Designing a minibinder against a putative pre-16S rRNA nuclease from Alphaproteobacteria

Target sequence: MPVTLEDIAKLKSLNKALLALDLGGKRIGVAASDRTWMIASTLEVIQHEKFTLSAKRVKDLYDEKKSCAIVVGLPLNMDGTKGPRAQSAADFVRNFEELYPDIPIVLWDERLSTVAVETILVEADLSRKRRKEVIDKVAANYILQGFLDRMENVCRSTKPL

Starting binder: SLLARFLARLESEEDEENFLIMAIMAYLRSKENIRVVFEKVYKYYRAAKEDARLRGLSPEEREEYENRYVYEKRRRERQ

Predicted complex (target, then binder):
């Protein structure tokens, strides 16, 4: 079962990174934070073919970055309803939690308009393949940075006076 | 082609990609026009790379250091 924002806030004292996933049908974007939860940085785009291979790669990156939790972006429709991608993401999260039950997962509703990003990358003369890779990396980073900004407020509110 | 000119000044496709990600992230979080944002991020990215080199950081350490450097410089400007 995914945890709450407040549950994640309790982990800040561990001085460990957060990992974020942008779950796509064919690709998984991965970003990581620094230990102080200030800045998100892009790590990798995983080519997603089979759950077990993708989950293992996520686990390896999680361990390599010395992470304490995973933020998973919710791919909701613009009206806030769950579409096929949201259901696929829920399946991935459930299977991941079964495989690695000690890793906390929090869901984050942060949506990015890729049209603006695509326009920029076309102007920069990137190939279609490179544009897709950059967009996926930006999306994962955007999810995580939005979460980190939110956590800054949550952690301040829970601090003892 | 203006954006392409910024990329042409960088030493590798990896540097181009890192700069693009940082600049796009900065643009998405700013109300400034894209040219102003890209020029500022480029300036800070170049400074960050030089500072990381002088500190002798490993390739793995450089990317995080450069991202933090640019982020902190941009954050201070928005005050």
């Amino acid at each position: 079962m995914p945890v709450t924002l407040e549950d994640i806030a309790k982990l800040k004292s561990l001085n460990k990174a957060l990992l974020a996933l942008d779950l796509g049908g064919k690709r998984i974007g991965v970003a990581a934070s620094d230990r102080t939860w200030m800045i998100a940085s892009t790590l990798e785009v995983i080519q997603h073919e089979k759950f077990t291979l993708s989950a293992k790669r996520v686990k390896d990156l999680y361990d390599e970055k010395k992470s304490c939790a995973i933020v998973v972006g919710l791919p909701l429709n613009m009206d806030g309803t769950k579409g096929p991608r949201a259901q696929s993401a829920a399946d991935f999260v459930r299977n991941f939690e079964e495989l690695y039950p000690d890793i906390p997962i929090v869901l984050w509703d942060e949506r990015l308009s890729t049209v603006a990003v695509e326009t920029i990358l076309v102007e920069a003369d990137l190939s279609r393949k490179r544009r897709k890779e950059v967009i996926d990396k930006v999306a994962a980073n955007y999810i995580l940075q939005g979460f980190l900004d939110r956590m800054e407020n949550v952690c301040r509110s829970t601090k003892p006076l | 082609s203006l954006l392409a000119r910024f990329l042409a000044r960088l030493e590798s496709e990896e540097d181009e990609e890192n700069f693009l990600i940082m600049a796009i992230m900065a643009y998405l979080r700013s109300k400034e026009n894209i040219r102003v944002v890209f020029e500022k991020v480029y300036k800070y990215y170049r400074a960050a790379k030089e500072d990381a080199r002088l500190r002798g950081l490993s390739p793995e350490e450089r990317e995080e250091y450069e991202n933090r450097y640019v982020y902190e410089k941009r954050r201070r400007e928005r005050q």

Every structure and binding effect described here is predicted by computation, not measured.

Trial 1. What does histidine in place of Leu20, in the binder's second helix, do?

Result: It is predicted to diminish binding sharply, so the starting design remains the parent. Leucine lies against target Leu121 and Leu126, whereas histidine keeps only Leu126, and binder Glu16 loses its salt bridge to target Arg130. A polar ring probably suits this hydrophobic patch poorly.

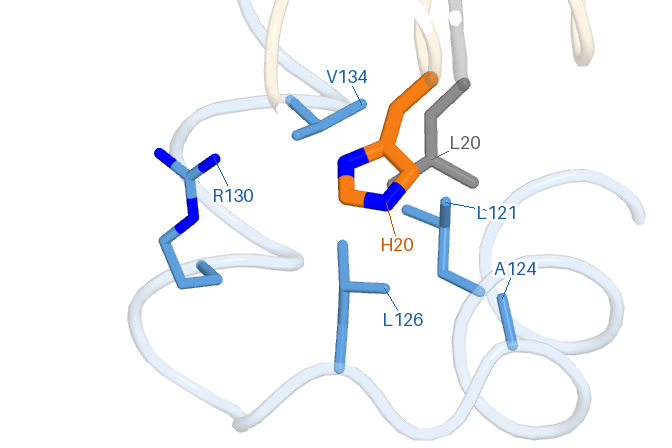
Histidine in place of Leu20 near target Leu121 and Leu126, with the old side chain gray, the new one orange and target residues blue. Only one of the repeated predictions is pictured each time, with dashes for its possible hydrogen bonds; the text follows the consensus of the predictions, so the two can differ.

Trial 2. How does isoleucine in place of Leu3, in the first helix, fare?

Result: It scores above the parent and is carried forward. Isoleucine keeps leucine's contact with target Ala124 but gives up Glu123. Further away, binder Glu17 gains a salt bridge to target Arg130 and contact with Val134. The benefit may come from this resettling, since the local contacts do not explain it.

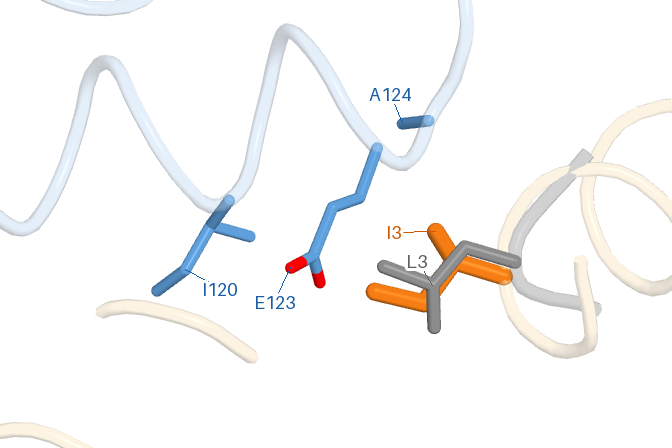
Isoleucine in place of Leu3, beside target Glu123 and Ala124.

Trial 3. What follows from asparagine in place of Ser1, phenylalanine in place of Leu7, tyrosine in place of Leu20 and lysine in place of Arg68?

Result: The variant is much less likely to bind, by the model. Tyr20 leaves target Leu121 and Leu126 for Ala124, and the N-terminal Asn1 lacks serine's hydrogen bond to the target's Glu123 backbone. Phe7, in the first helix, stays peripheral, while Lys68, in the fourth, preserves a salt bridge to target Asp34. Position 20 is a likely culprit, though this combination cannot isolate it.

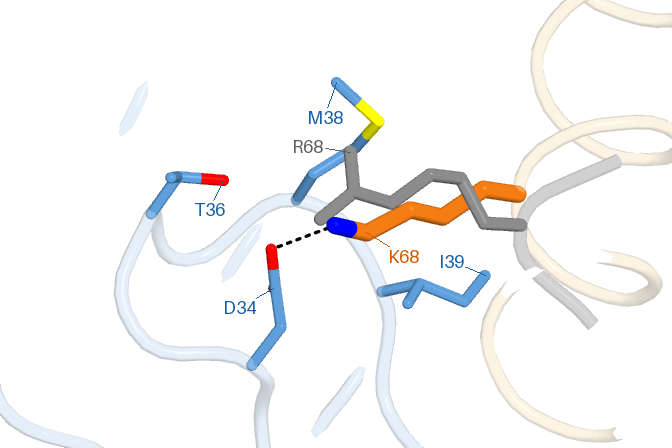
Lysine in place of Arg68, near target Asp34, Met38 and Ile39.

Trial 4. Across the last three helices, what comes of phenylalanine in place of Arg29, tryptophan in place of Phe38, serine in place of Glu63 and aspartate in place of Tyr71?

Result: The set is computed to be highly unfavorable. No reliable bound arrangement emerges, so the new contacts are unknown. In the parent, Arg29 pairs with target Asp149, Phe38 rests on Ile120, Tyr71 covers Met38 and Ile39, and Glu63 only grazes Thr42. Disturbing an ion pair and hydrophobic packing together may be too much.

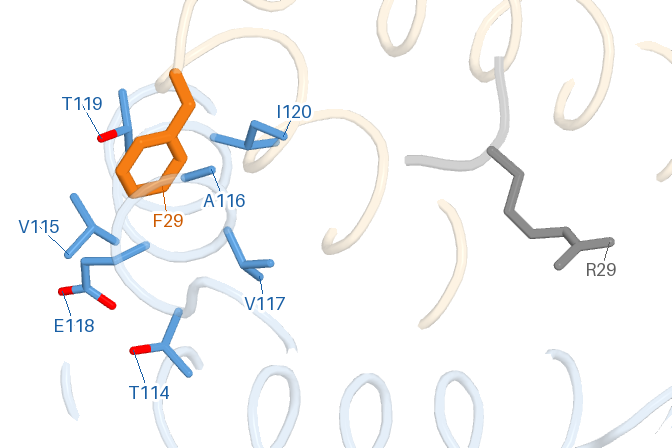
Phenylalanine in place of Arg29, overlaid on the parent's pose, with target residues Thr114 through Ile120.

Trial 5. Does tyrosine in place of Asn67, in the fourth helix, change anything?

Result: It scores level with the parent and is not kept. Asparagine hydrogen-bonds to target Ser41 and the Ala40 backbone; tyrosine instead leans on Ser41 and hydrogen-bonds to Thr42. This looks like an even trade along the target's strand.

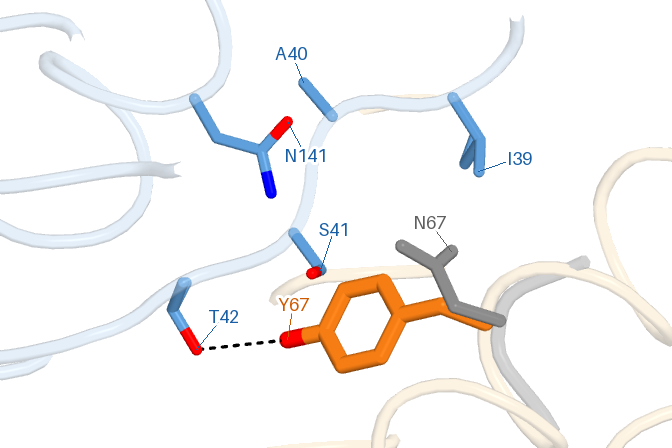
Tyrosine in place of Asn67, alongside target Ala40, Ser41 and Thr42.

Trial 6. What about arginine in place of Glu39, in the third helix?

Result: The mutation is expected neither to help nor to hurt. Neither side chain makes lasting contact with the target, which probably explains why reversing the charge matters so little.

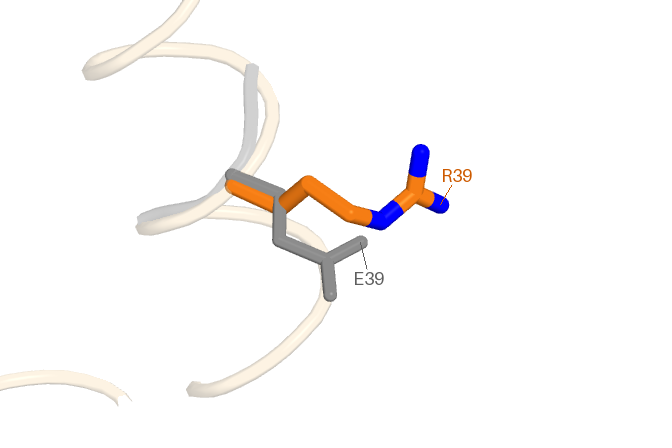
Arginine in place of Glu39, with no target residue near enough to draw.

Trial 7. How does lysine in place of Arg68 do alone?

Result: Predicted binding is essentially unchanged, and the parent stays. Lysine shifts from target Met38 toward Ile39 but retains the salt bridge to Asp34. Either positive side chain seems to serve, suggesting that the loss in trial 3 arose from the other mutations.

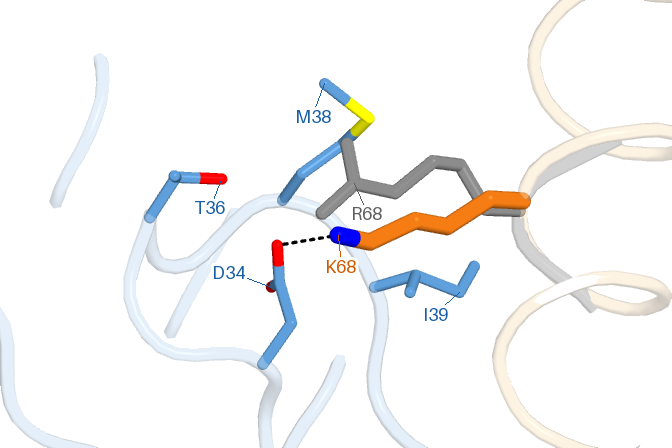
Lysine in place of Arg68, next to target Asp34, Met38 and Ile39.

Trial 8. In the second and fourth helices, what is the effect of glutamine in place of Glu16, valine in place of Ile21, arginine in place of Glu63 and tyrosine in place of Asn67?

Result: Together they are predicted to boost binding, and the variant becomes the parent. Gln16 turns a salt bridge with target Arg130 into a hydrogen bond. The smaller Val21 keeps target Val138 while trading Lys137 for Thr42 and Asn141. Arg63 hydrogen-bonds to the backbone of target Thr42 and Leu43, where carbonyl oxygens would suit arginine better than glutamate. Tyr67 repeats its contacts from trial 5, when it was neutral alone. No single mutation can be credited.

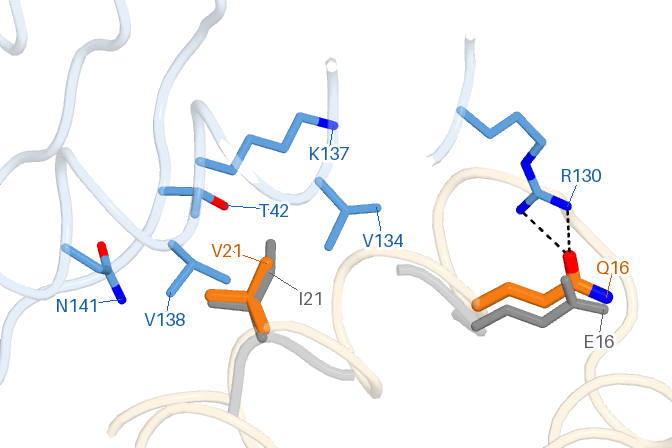
Valine in place of Ile21 and glutamine in place of Glu16, with target Thr42, Arg130, Val138 and Asn141.

Trial 9. How does tyrosine in place of Glu13, in the second helix, compare?

Result: It scores about the same as the parent and is set aside. Both side chains lie against target Arg130, so this contact apparently needs no negative charge.

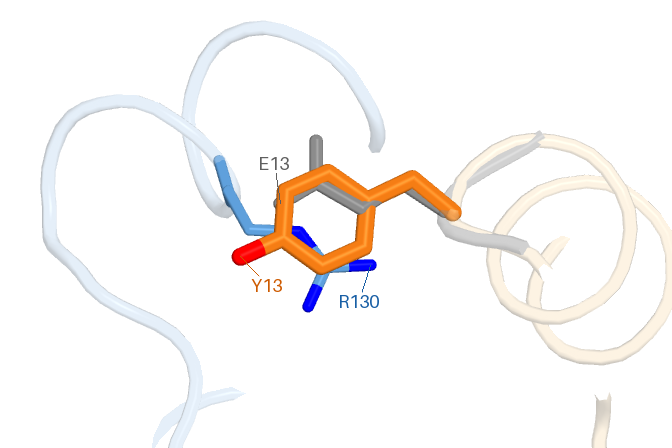
Tyrosine in place of Glu13, by target Arg130.

Trial 10. What happens with asparagine in place of Ser1, tryptophan in place of Glu13, isoleucine in place of Met25 and lysine in place of Glu64?

Result: The combination is expected to hurt. In the second helix, Ile25 touches target Val138 and Asn141 but misses Tyr142 and Gln145, which the longer methionine reaches. In the fourth, Lys64 loses glutamate's contact with target Asp34 and its salt bridge to Lys65, which could now repel it. Asn1 again forfeits serine's hydrogen bond. Trp13 spreads over target Leu126, Arg130 and Val134, but binder Gln16 and Glu17 lose their bonds to Arg130. Any of these could contribute.

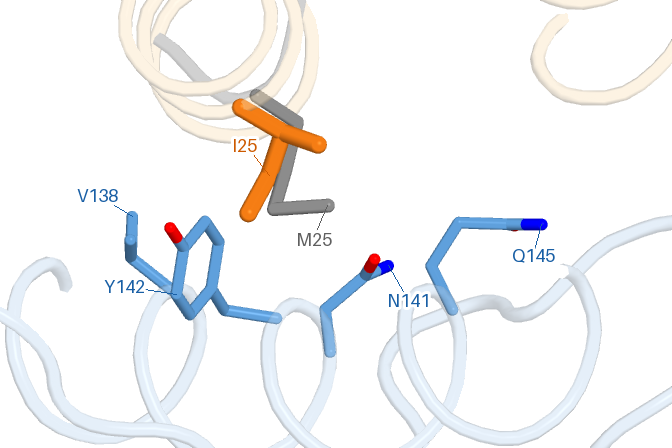
Isoleucine in place of Met25, among target Val138, Asn141, Tyr142 and Gln145.

Trial 11. What does phenylalanine in place of Leu20 do?

Result: The design is less likely to bind, by the model. The ring keeps target Leu121 and Leu126 but swaps Val134 for Ala124, and binder Ile24 slips off target Ile120. Taken with histidine and tyrosine, this suggests that the site prefers leucine's branched shape to a flat ring, even a nonpolar one.

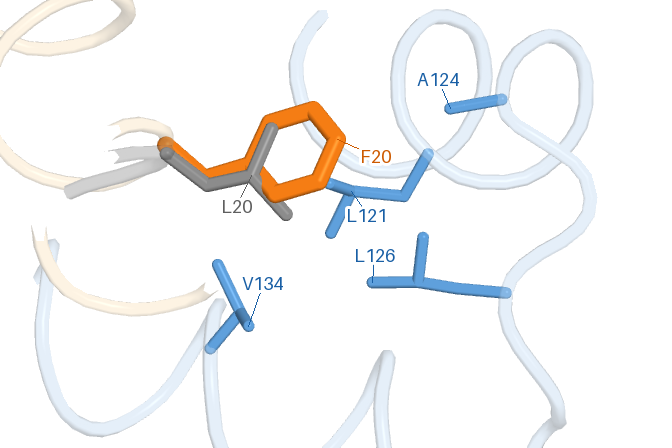
Phenylalanine in place of Leu20, with target Leu121, Ala124, Leu126 and Val134.

Trial 12. How does arginine in place of Glu13 fare?

Result: It is computed to be roughly neutral, leaving the parent in place. Like glutamate, it rests against target Arg130, despite now sharing its charge. Perhaps water screens the repulsion at this edge of the interface.

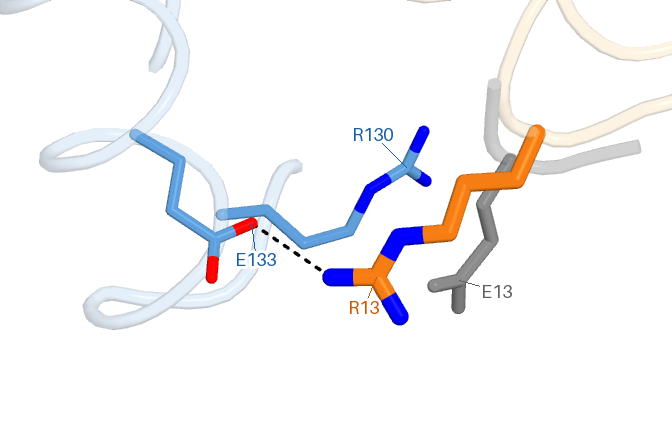
Arginine in place of Glu13, near target Arg130 and Glu133.

Trial 13. In the first two helices, what comes of valine in place of Ile3, serine in place of Ala4, tyrosine in place of Gln16 and asparagine in place of Glu17?

Result: The variant scores far below the parent. Val3 still meets target Ala124, while Ser4 loses only glancing contacts. Tyr16 abandons the hydrogen bond to target Arg130 for contact with Leu126, and the short, neutral Asn17 cannot replace glutamate's salt bridges to Arg130 and Lys137. These polar losses are plausible causes, even though binder Glu13 now pairs with Arg130.

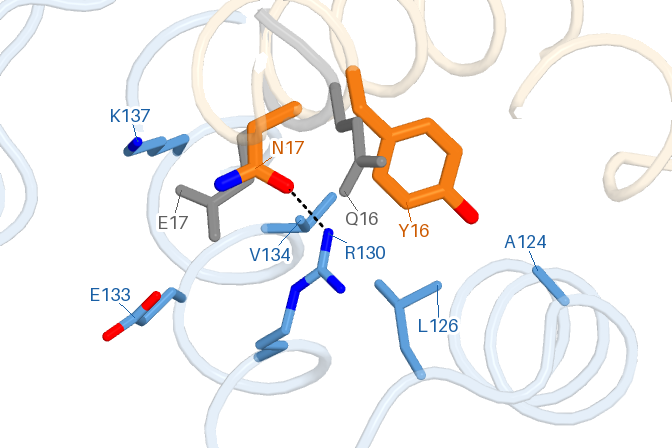
Asparagine in place of Glu17 and tyrosine in place of Gln16, near target Leu126, Arg130 and Lys137.

Trial 14. Does glutamine in place of Glu64 matter?

Result: Predicted binding hardly moves, and the mutation is not adopted. Glutamine stays against target Asp34 and exchanges the Lys65 salt bridge for a hydrogen bond to the Ser33 backbone, which may compensate.

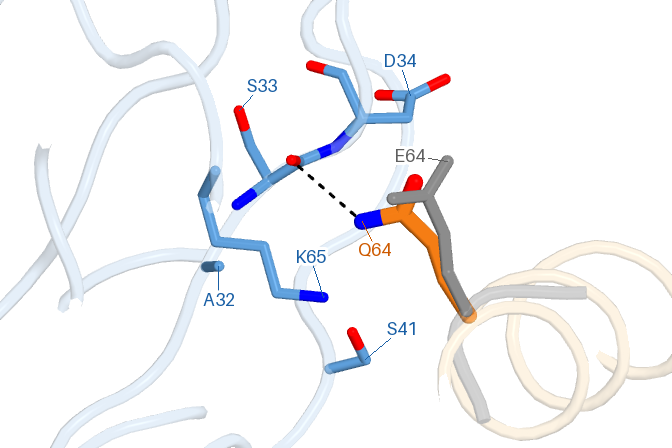
Glutamine in place of Glu64, amid target Ser33, Asp34 and Lys65.

Trial 15. What follows from glutamate in place of Ile3, isoleucine in place of Val21, glutamine in place of Arg46 and lysine in place of Arg78?

Result: These mutations are computed to be unfavorable. Position 3 moves from target Ala124 to Asp125, putting acid beside acid, and Ile21 touches target Lys137 instead of Asn141. Positions 46 and 78, in the third and fourth helices, stay clear of the target before and after, so the first two mutations are the likelier causes.

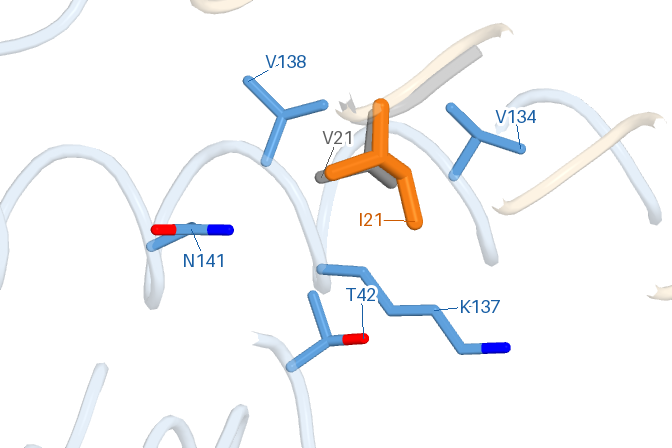
Isoleucine in place of Val21, near target Thr42, Lys137, Val138 and Asn141.

Trial 16. What is the effect of isoleucine in place of Val21, methionine in place of Phe38, phenylalanine in place of Tyr65 and glutamine in place of Tyr67?

Result: The set is predicted to diminish binding. Ile21 gains target Lys137 but loses Thr42 and Asn141, and the binder's Met38 lets go of target Ile120. Gln67 hydrogen-bonds to target Ser41 rather than Thr42, while position 65, in the fourth helix, remains out of contact. Binder Glu17 also loses its bridge to target Arg130. The blame cannot be apportioned.

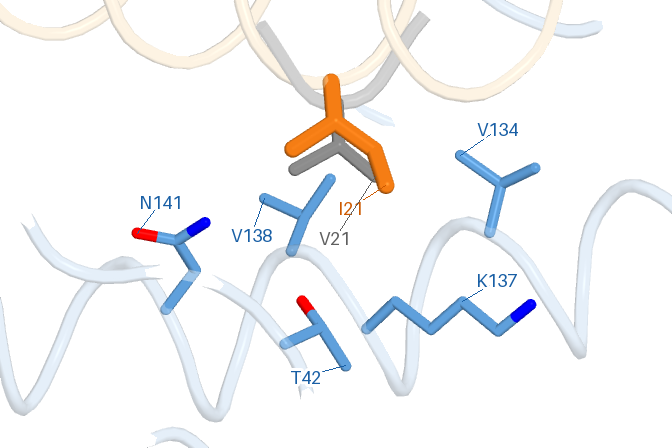
Isoleucine in place of Val21, with target Thr42, Val134, Lys137, Val138 and Asn141.

The best design is the one from trial 8, carrying Ile3, Gln16, Val21, Arg63 and Tyr67. It scores far above the start, with a confidently predicted interface.

Final binder: SLIARFLARLESEEDQENFLVMAIMAYLRSKENIRVVFEKVYKYYRAAKEDARLRGLSPEERREYEYRYVYEKRRRERQ

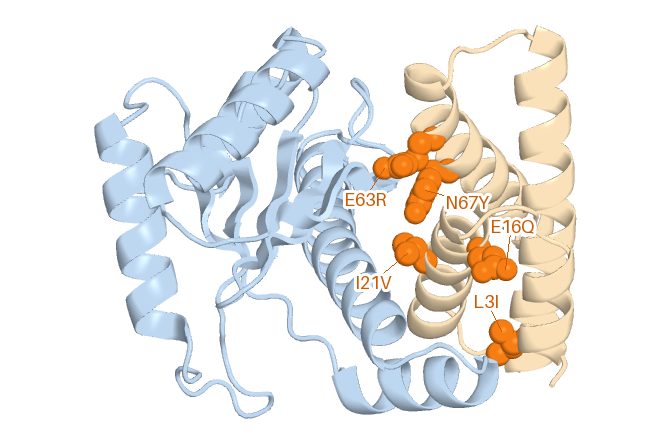
The final complex, with the target pale blue, the binder pale orange and side chains that differ from the start as orange spheres.

The predictions favor a hydrophobic center on the binder's second helix, with leucine at 20 against target Leu121, Leu126 and Val134. Binder Val21, Ile24, Met25 and Leu28 extend this surface across target Val117, Val138 and Tyr142, while Phe38 covers Ile120 and Ile3 meets Ala124. Around it, the favored design has Gln16 and an acidic residue at 17 facing target Arg130, with the latter also reaching Lys137, and Arg29 facing Asp149. On the fourth helix, it has Arg63 and Tyr67 along the target's strand, a positive side chain at 68 for Asp34, and Tyr71 over target Met38 and Ile39. Many of these preferences rest on contacts or combined mutations rather than isolated tests.

Binder positions 13 and 39 appear tolerant, and 64 accepts glutamate or glutamine. The predictions argue most clearly against rings at 20 and, more tentatively, against an acid at 3, lysine at 64, or giving up the charge at 17 or the reach of Met25.